# Antibody interface review: a VapC family toxin

The target was a type II toxin-antitoxin system VapC family toxin from Methanosarcinales, possibly a single domain of it.

Target sequence: MILLDNTALSAFAHIDRLDIPSKLFGETFISESVYYEGILKAKKSERVDRIINCIKEGLIKITAHITL

Starting Fv, with heavy chain (HC) and light chain (LC) each numbered sequentially: VH: QVQLLQGGAGLLKPSETLSLTCAVYGGDFFYNQLSWIRQPPGKGLEWIGEIIVFGWTDYNPSLESRISISVDTSKNQVFLRVRFVTAADTAVYFCSGVFYTESDHSGMDIWGQGTMVTVSS VL: DIVMTQSPLSLPVTPGEPASISCRSSQSLDSEYGDHGLVWYLQKPGQAPHLLIYLVSKLDSGVPGRFSGSGSGTDFTLKISRVEVEDVGVYYCMQILYDADTFGQGTKLEIK

This is the structural model for those sequences.
Amino acid sequence: MILLDNTALSAFAHIDRLDIPSKLFGETFISESVYYEGILKAKKSERVDRIINCIKEGLIKITAHITL
Amino acid sequence: QVQLLQGGAGLLKPSETLSLTCAVYGGDFFYNQLSWIRQPPGKGLEWIGEIIVFGWTDYNPSLESRISISVDTSKNQVFLRVRFVTAADTAVYFCSGVFYTESDHSGMDIWGQGTMVTVSS
Amino acid sequence: DIVMTQSPLSLPVTPGEPASISCRSSQSLDSEYGDHGLVWYLQKPGQAPHLLIYLVSKLDSGVPGRFSGSGSGTDFTLKISRVEVEDVGVYYCMQILYDADTFGQGTKLEIK
């Protein structure tokens, strides 16, 4: 179980490898604030598309909790 | 296929509160963001602010003290309120967002039809 | 705030001729991942704006291939290789890299 920050989320999205965190660390989460940064600050791009599709497929989940 | 349909009052007196709605059809707001943009008559576009599903917002600093944007995800509706309006708030108001459908993997940039708002003297 | 400056503000053209619109930002729009936060919109008469180009140079779905975008840093250009009558309207650049999104003033493209 792991919580990604915006830097890690963006880096994996950039190289189209948002599958890696779940393969290495199991259940993978982002906070609501990281989702906000990833969507509001990035808008339309391939990187945003990858993040959204990853969430839709369940590879990354959004949580309000930050306790690991 | 995704559509944004706008509603709300078009004529206001100074000091009243502007209230506008933007209804999302053919898509789910959860995976998206929505922005409000305005255009005074004969002038350019001005970004007002934006919101995501969790209620997180970002506002134009020049308007921040007077505006709020909110979402009702159960109705797929986004709202704009502008308090204490003046003639400077006379404009066409647009909602806009990037939307995903079940079959599409690339976000679509969609705009509402616009709502003309006039603040009288 | 980032100031976006377009030129020209008025662009009369003859159909079939090329057109070029410049957009300059007050700060660099370069980003770590090559996500240049520069988009172009067209607002046709009586309509809402619609997206033409995102990420500096990528055409939105359904946009004709006669449109192109280029640039980096602070200087960006939209080009139309052969203007058609349906291309009339106001063209806006917009930055989305910094906190408050900001638009250029607009360039009105008209037929001579």
């Amino acid at each position: 179980m792991i919580l990604l920050d915006n830097t890690a989320l963006s880096a994996f999205a950039h190289i189209d490898r948002l599958d890696i965190p779940s393969k290495l660390f199991g259940e993978t989460f982002i906070s609501e604030s990281v989702y906000y940064e990833g969507i509001l600050k990035a808008k339309k791009s391939e990187r945003v598309d990858r993040i959204i599709n990853c969430i839709k497929e369940g590879l990354i989940k959004i949580t309000a909790h930050i306790t690991l | 296929q995704v559509q944004l349909l706008q509603g709300g009052a078009g004529l206001l007196k100074p000091s009243e509160t502007l209230s506008l709605t933007c209804a999302v059809y053919g898509g789910d707001f959860f995976y998206n963001q929505l922005s409000w943009i305005r255009q005074p008559p004969g002038k350019g576009l001005e970004w007002i602010g934006e919101i995501i599903v969790f209620g997180w917002t970002d506002y134009n600093p020049s308007l921040e003290s007077r505006i709020s944007i909110s979402v009702d995800t159960s109705k797929n509706q986004v709202f704009l309120r502008v308090r204490f309006v003046t003639a400077a708030d006379t404009a066409v108001y647009f909602c806009s967002g990037v939307f995903y459908t079940e079959s599409d993997h690339s976000g679509m940039d969609i705009w509402g039809q616009g709502t003309m708002v006039t603040v009288s003297s | 705030d980032i100031v976006m400056t377009q030129s020209p503000l008025s662009l009369p053209v003859t159909p079939g001729e090329p057109a070029s619109i410049s957009c300059r930002s007050s700060q660099s729009l370069d980003s770590e991942y090559g996500d240049h936060g520069l988009v172009w919109y067209l607002q046709k008469p009586g309509q809402a704006p619609h997206l033409l180009i995102y990420l500096v140079s990528k055409l939105d779905s359904g946009v004709p291939g006669r449109f192109s975008g280029s640039g980096s840093g602070t200087d960006f250009t939209l080009k139309i290789s052969r203007v058609e009558v349906e291309d009339v309207g106001v063209y806006y650049c917009m930055q989305i890299l910094y906190d408050a999104d900001t638009f250029g003033q607009g360039t009105k493209l008209e037929i001579k």

Every structure and binding outcome here was computed, not measured.

## Heavy-chain contacts around target Tyr35 and Ile52

With leucine in place of HC Phe30 and isoleucine in place of HC Tyr31, the first candidate showed lower predicted affinity than the starting design, the initial reference. The backbone hydrogen bond to target Tyr35 shifted from position 30 to 31, which still packed against target Ile52 and Lys56. Losing either ring may have weakened the fit.

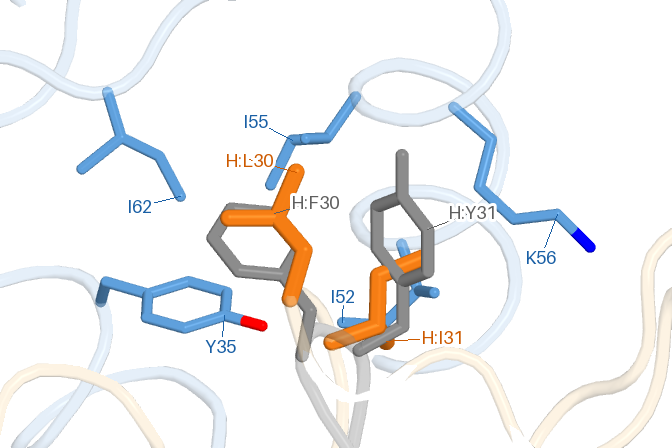
Isoleucine at HC 31 and leucine at HC 30 near target Tyr35, Ile52 and Lys56, with old side chains gray, new ones orange and target residues blue. Each close-up shows one of several predicted models, with close polar atoms joined by dashes; the text goes by what most predictions agree on, which may be fewer bonds.

Following substitution of leucine in place of HC Ile52, the target was predicted to be bound less well. Leucine kept the contacts with target Tyr35, Tyr36 and Leu40, but HC Tyr31 lost its packing, suggesting that the different branching disturbed nearby loops.

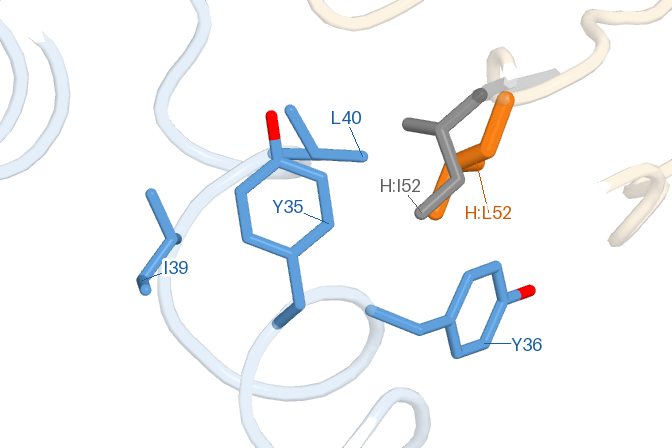
Leucine at HC 52 beside target Tyr35, Tyr36 and Leu40.

Modelled affinity with leucine in place of HC Tyr31 and histidine in place of HC Tyr100 turned out far lower. Both tyrosines had rested on target Ile52, and HC Tyr100 had hydrogen-bonded to target Asp49. No reliable binding orientation emerged, leaving the cause unresolved.

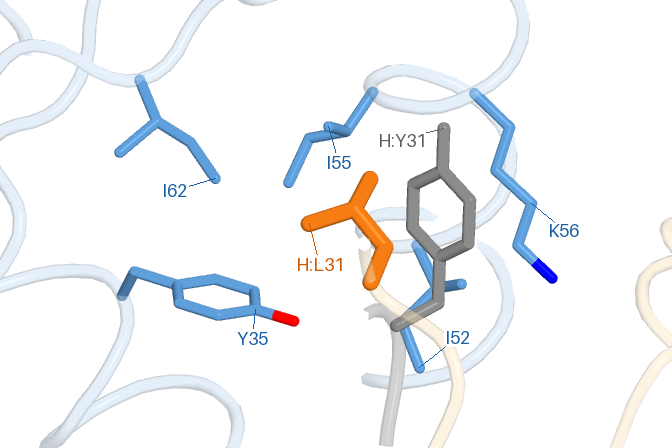
Leucine at HC 31 with target Ile52, Ile55 and Lys56.

## The light-chain edge near target His14

The computed call for valine in place of HC Ser106 and asparagine in place of LC Tyr33 was a loss. Valine could not keep serine's hydrogen bond to target Asp49, and asparagine gave up tyrosine's packing on target Ser10, Ala11 and His14. HC Tyr31 and HC Gln33 also lost contacts, though others formed elsewhere.

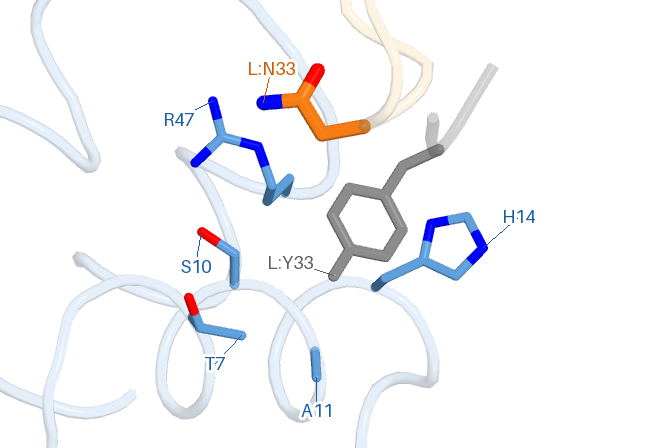
Asparagine at LC 33 near target Ser10, His14 and Arg47.

With glutamine alone in place of LC Tyr33, the binder showed a predicted gain in affinity and became the reference. Glutamine only grazed target Ser10, so the contacts did not explain the gain, but the ring was evidently dispensable.

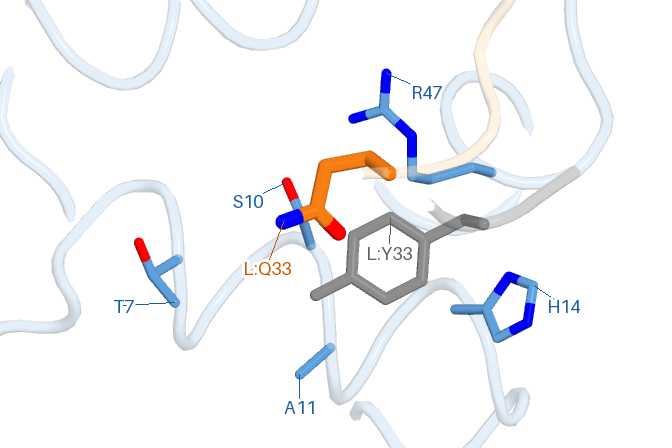
Glutamine at LC 33 near target Ser10, Ala11 and His14.

## Around target Tyr36, Lys41 and Lys43

Following glutamine in place of HC Trp56, the target was expected to be bound more weakly. Tryptophan had covered target Glu32, Ser33 and Tyr36 and hydrogen-bonded to Glu32; glutamine kept only Tyr36. A new salt bridge from LC Asp101 to target Lys41 apparently could not compensate for the broad ring.

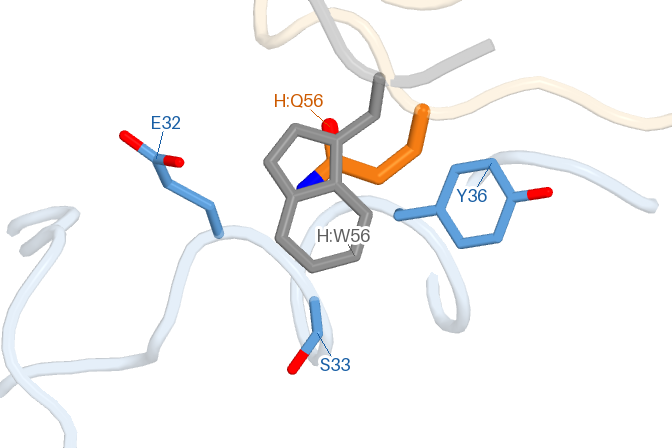
Glutamine at HC 56 facing target Glu32, Ser33 and Tyr36.

Predicted affinity with aspartate in place of HC Val53, serine in place of HC Asp104 and glutamate in place of LC Asp101 came out lower. Aspartate brushed target Tyr35, serine made a backbone hydrogen bond to target Lys56, and the longer glutamate bridged target Lys41 as well as Lys43. The loss of HC His105's hydrogen bond to target Asn53 and LC Leu51's packing on target Lys44 may have outweighed these additions.

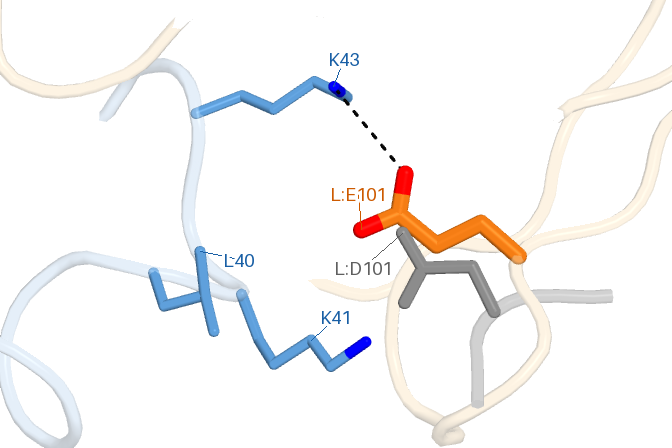
Glutamate at LC 101 with target Leu40, Lys41 and Lys43.

The modelled call for leucine in place of HC Gln33, lysine in place of HC Ser106 and glutamate in place of LC Asp101 was a gain, and all three entered the reference. Leucine extended the packing from target Leu40 to Tyr36 and Lys41, plausibly suiting this partly hydrophobic patch. Lysine lay against target Asp49, replacing a hydrogen bond. Glutamate kept the salt bridge to target Lys43, while HC Glu50 lost its own. No substitution could be credited separately.

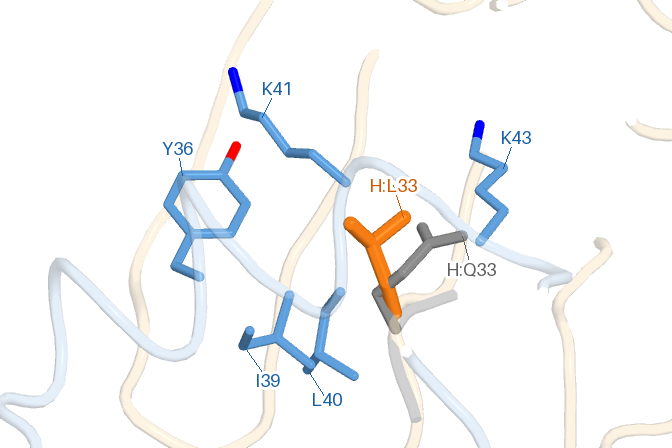
Leucine at HC 33 among target Tyr36, Leu40 and Lys41.

## CDR-H3 and the neighboring loops

After tyrosine in place of HC Val98 and proline in place of HC His105, the binder showed a computed loss in affinity. Tyrosine kept valine's packing on target Lys43 and added hydrogen bonds to target Lys44 and Asp49. Proline retained only the backbone bond to target Asn53, and losing histidine's side-chain contacts there may have cost more.

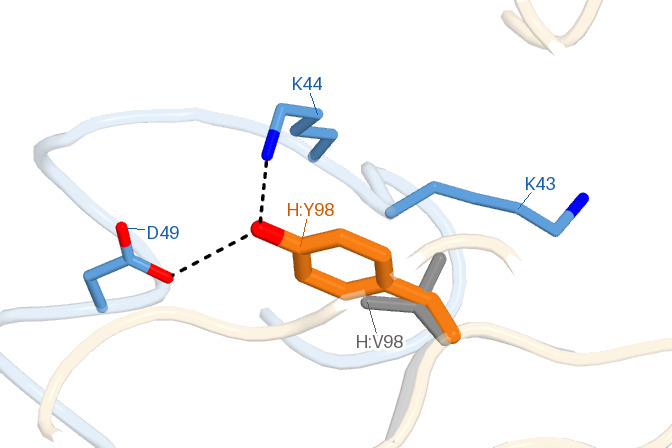
Tyrosine at HC 98 with target Lys43, Lys44 and Asp49.

With serine in place of HC Tyr100 and glutamate in place of LC Asp35, the target was predicted to be bound far worse, and the model found no dependable arrangement. Serine was probably too short to cover target Asp49, Ile52 and Lys56 as tyrosine had, though the LC 35 salt bridge to target Arg47 may also have suffered.

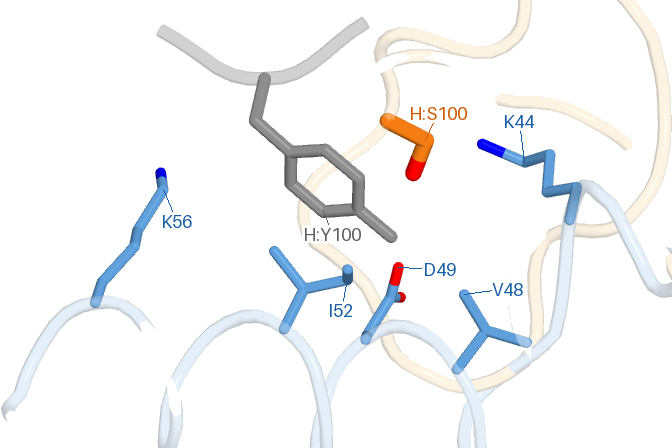
Serine at HC 100, laid onto the reference pose, with target Asp49, Ile52 and Lys56.

Expected affinity with threonine in place of HC Leu33 and asparagine in place of HC Asp104 turned out lower. Threonine traded leucine's packing for a hydrogen bond to the target Leu40 backbone and contact with target Lys43, while HC Glu50 switched from target Lys41 to Lys43. Position 104 stayed peripheral, making the lost leucine the likelier cause.

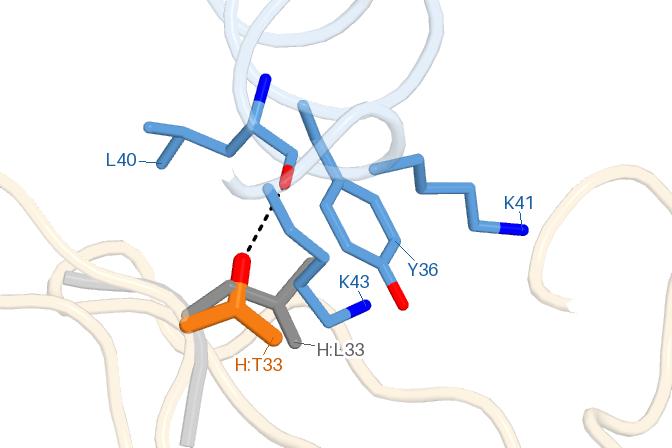
Threonine at HC 33 near target Tyr36, Leu40 and Lys43.

The predicted call for leucine in place of HC Ile52 and glutamine in place of HC His105 was a large loss. Leucine shifted from target Leu40 toward Tyr35, and HC Glu50 lost hold of target Tyr36. Glutamine kept packing and backbone bonding at target Asn53 but lacked histidine's side-chain hydrogen bond. Leucine had already been unfavorable alone, so it probably contributed.

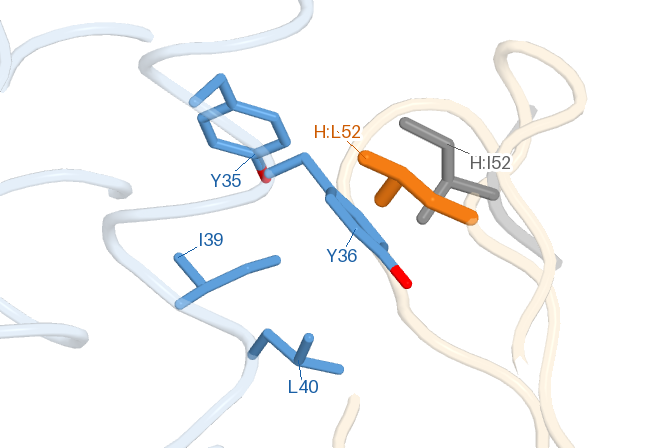
Leucine at HC 52 with target Tyr35, Tyr36 and Leu40.

## Polar contacts at target Tyr35, Asp49 and Lys41

With serine in place of HC Asn32 and aspartate in place of HC Val53, the binder showed a modelled gain and became the reference. Serine, like asparagine, made only light contact. Where valine had no steady partner, aspartate packed against target Tyr35 and hydrogen-bonded to it. HC Tyr31 reached target Ile55, while HC Phe30 lost its contacts. This aspartate had appeared in a losing combination, so any benefit may have depended on context.

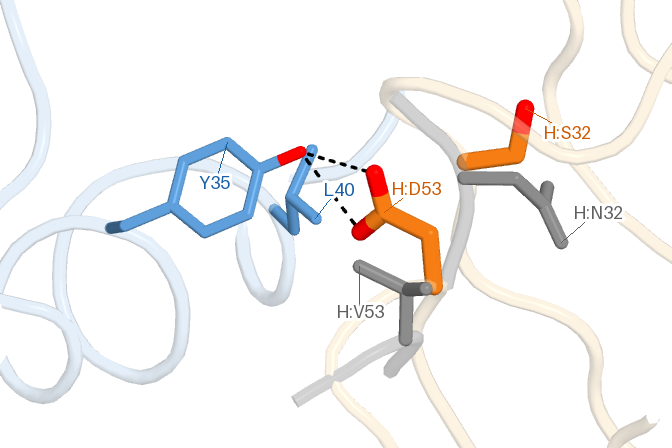
Aspartate at HC 53 and serine at HC 32 beside target Tyr35 and Leu40.

Following arginine in place of HC Tyr100, the target was predicted to be bound about as well as by the reference, which was retained. Arginine still packed on target Ile52 and replaced the hydrogen bond to target Asp49 with a salt bridge. Lost backbone bonds to target Asn53 and Lys56 may have offset any advantage.

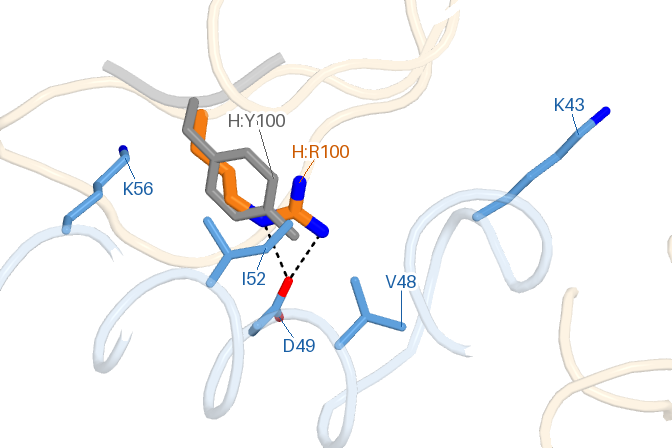
Arginine at HC 100 with target Asp49 and Ile52.

Computed affinity with serine in place of LC Asp99 was essentially unchanged, and the reference stood. Serine removed both a salt bridge to target Lys41 and a like-charge approach to target Glu37, effects that may have cancelled.

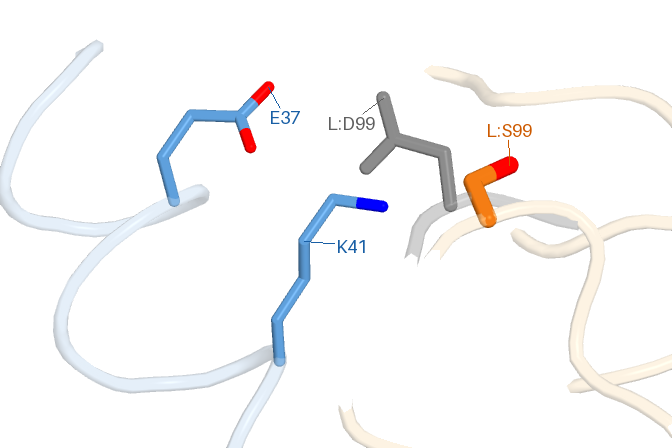
Serine at LC 99 near target Glu37 and Lys41.

## The complex as a whole

The best design carried HC Ser32, Leu33, Asp53 and Lys106 with LC Gln33 and Glu101. It was predicted to bind far better than the start, through a confidently modelled interface.

Final sequence: VH: QVQLLQGGAGLLKPSETLSLTCAVYGGDFFYSLLSWIRQPPGKGLEWIGEIIDFGWTDYNPSLESRISISVDTSKNQVFLRVRFVTAADTAVYFCSGVFYTESDHKGMDIWGQGTMVTVSS VL: DIVMTQSPLSLPVTPGEPASISCRSSQSLDSEQGDHGLVWYLQKPGQAPHLLIYLVSKLDSGVPGRFSGSGSGTDFTLKISRVEVEDVGVYYCMQILYDAETFGQGTKLEIK

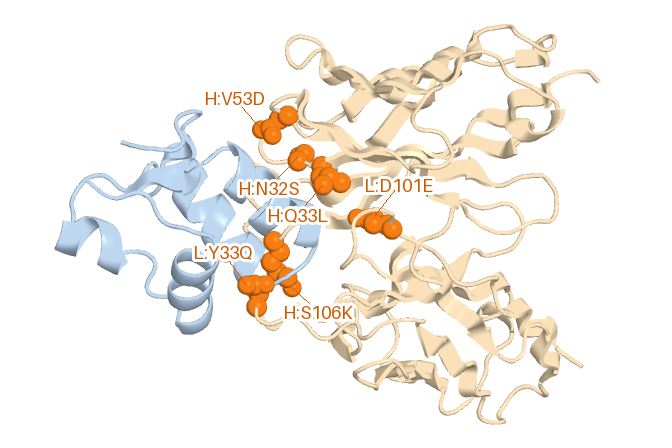
The final complex, with the target pale blue, the binder pale orange and side chains differing from the start as orange spheres.

The predictions favored hydrophobic cover on target Tyr35, Tyr36 and Leu40, supplied by HC Leu33, Ile52, Phe54 and Trp56, with HC Asp53 as a polar partner for Tyr35. Target Asp49 and Ile52 appeared to need a large side chain at HC 100 that could both pack and donate a hydrogen bond, either tyrosine or arginine. HC Tyr31 and His105 completed the cover of that helix.

Acidic partners accompanied the target's basic residues: HC Glu50 and Asp58 at Lys41, LC Glu101 at Lys43, LC Asp60 at Lys44 and LC Asp35 at Arg47. Glutamine was favored over tyrosine at LC 33.

Leucine at HC 52 and glutamine at HC 56 were each disfavored alone. Combined substitutions also cautioned, less conclusively, against shrinking HC 100, making HC 33 small and polar, or replacing HC Tyr31 or His105.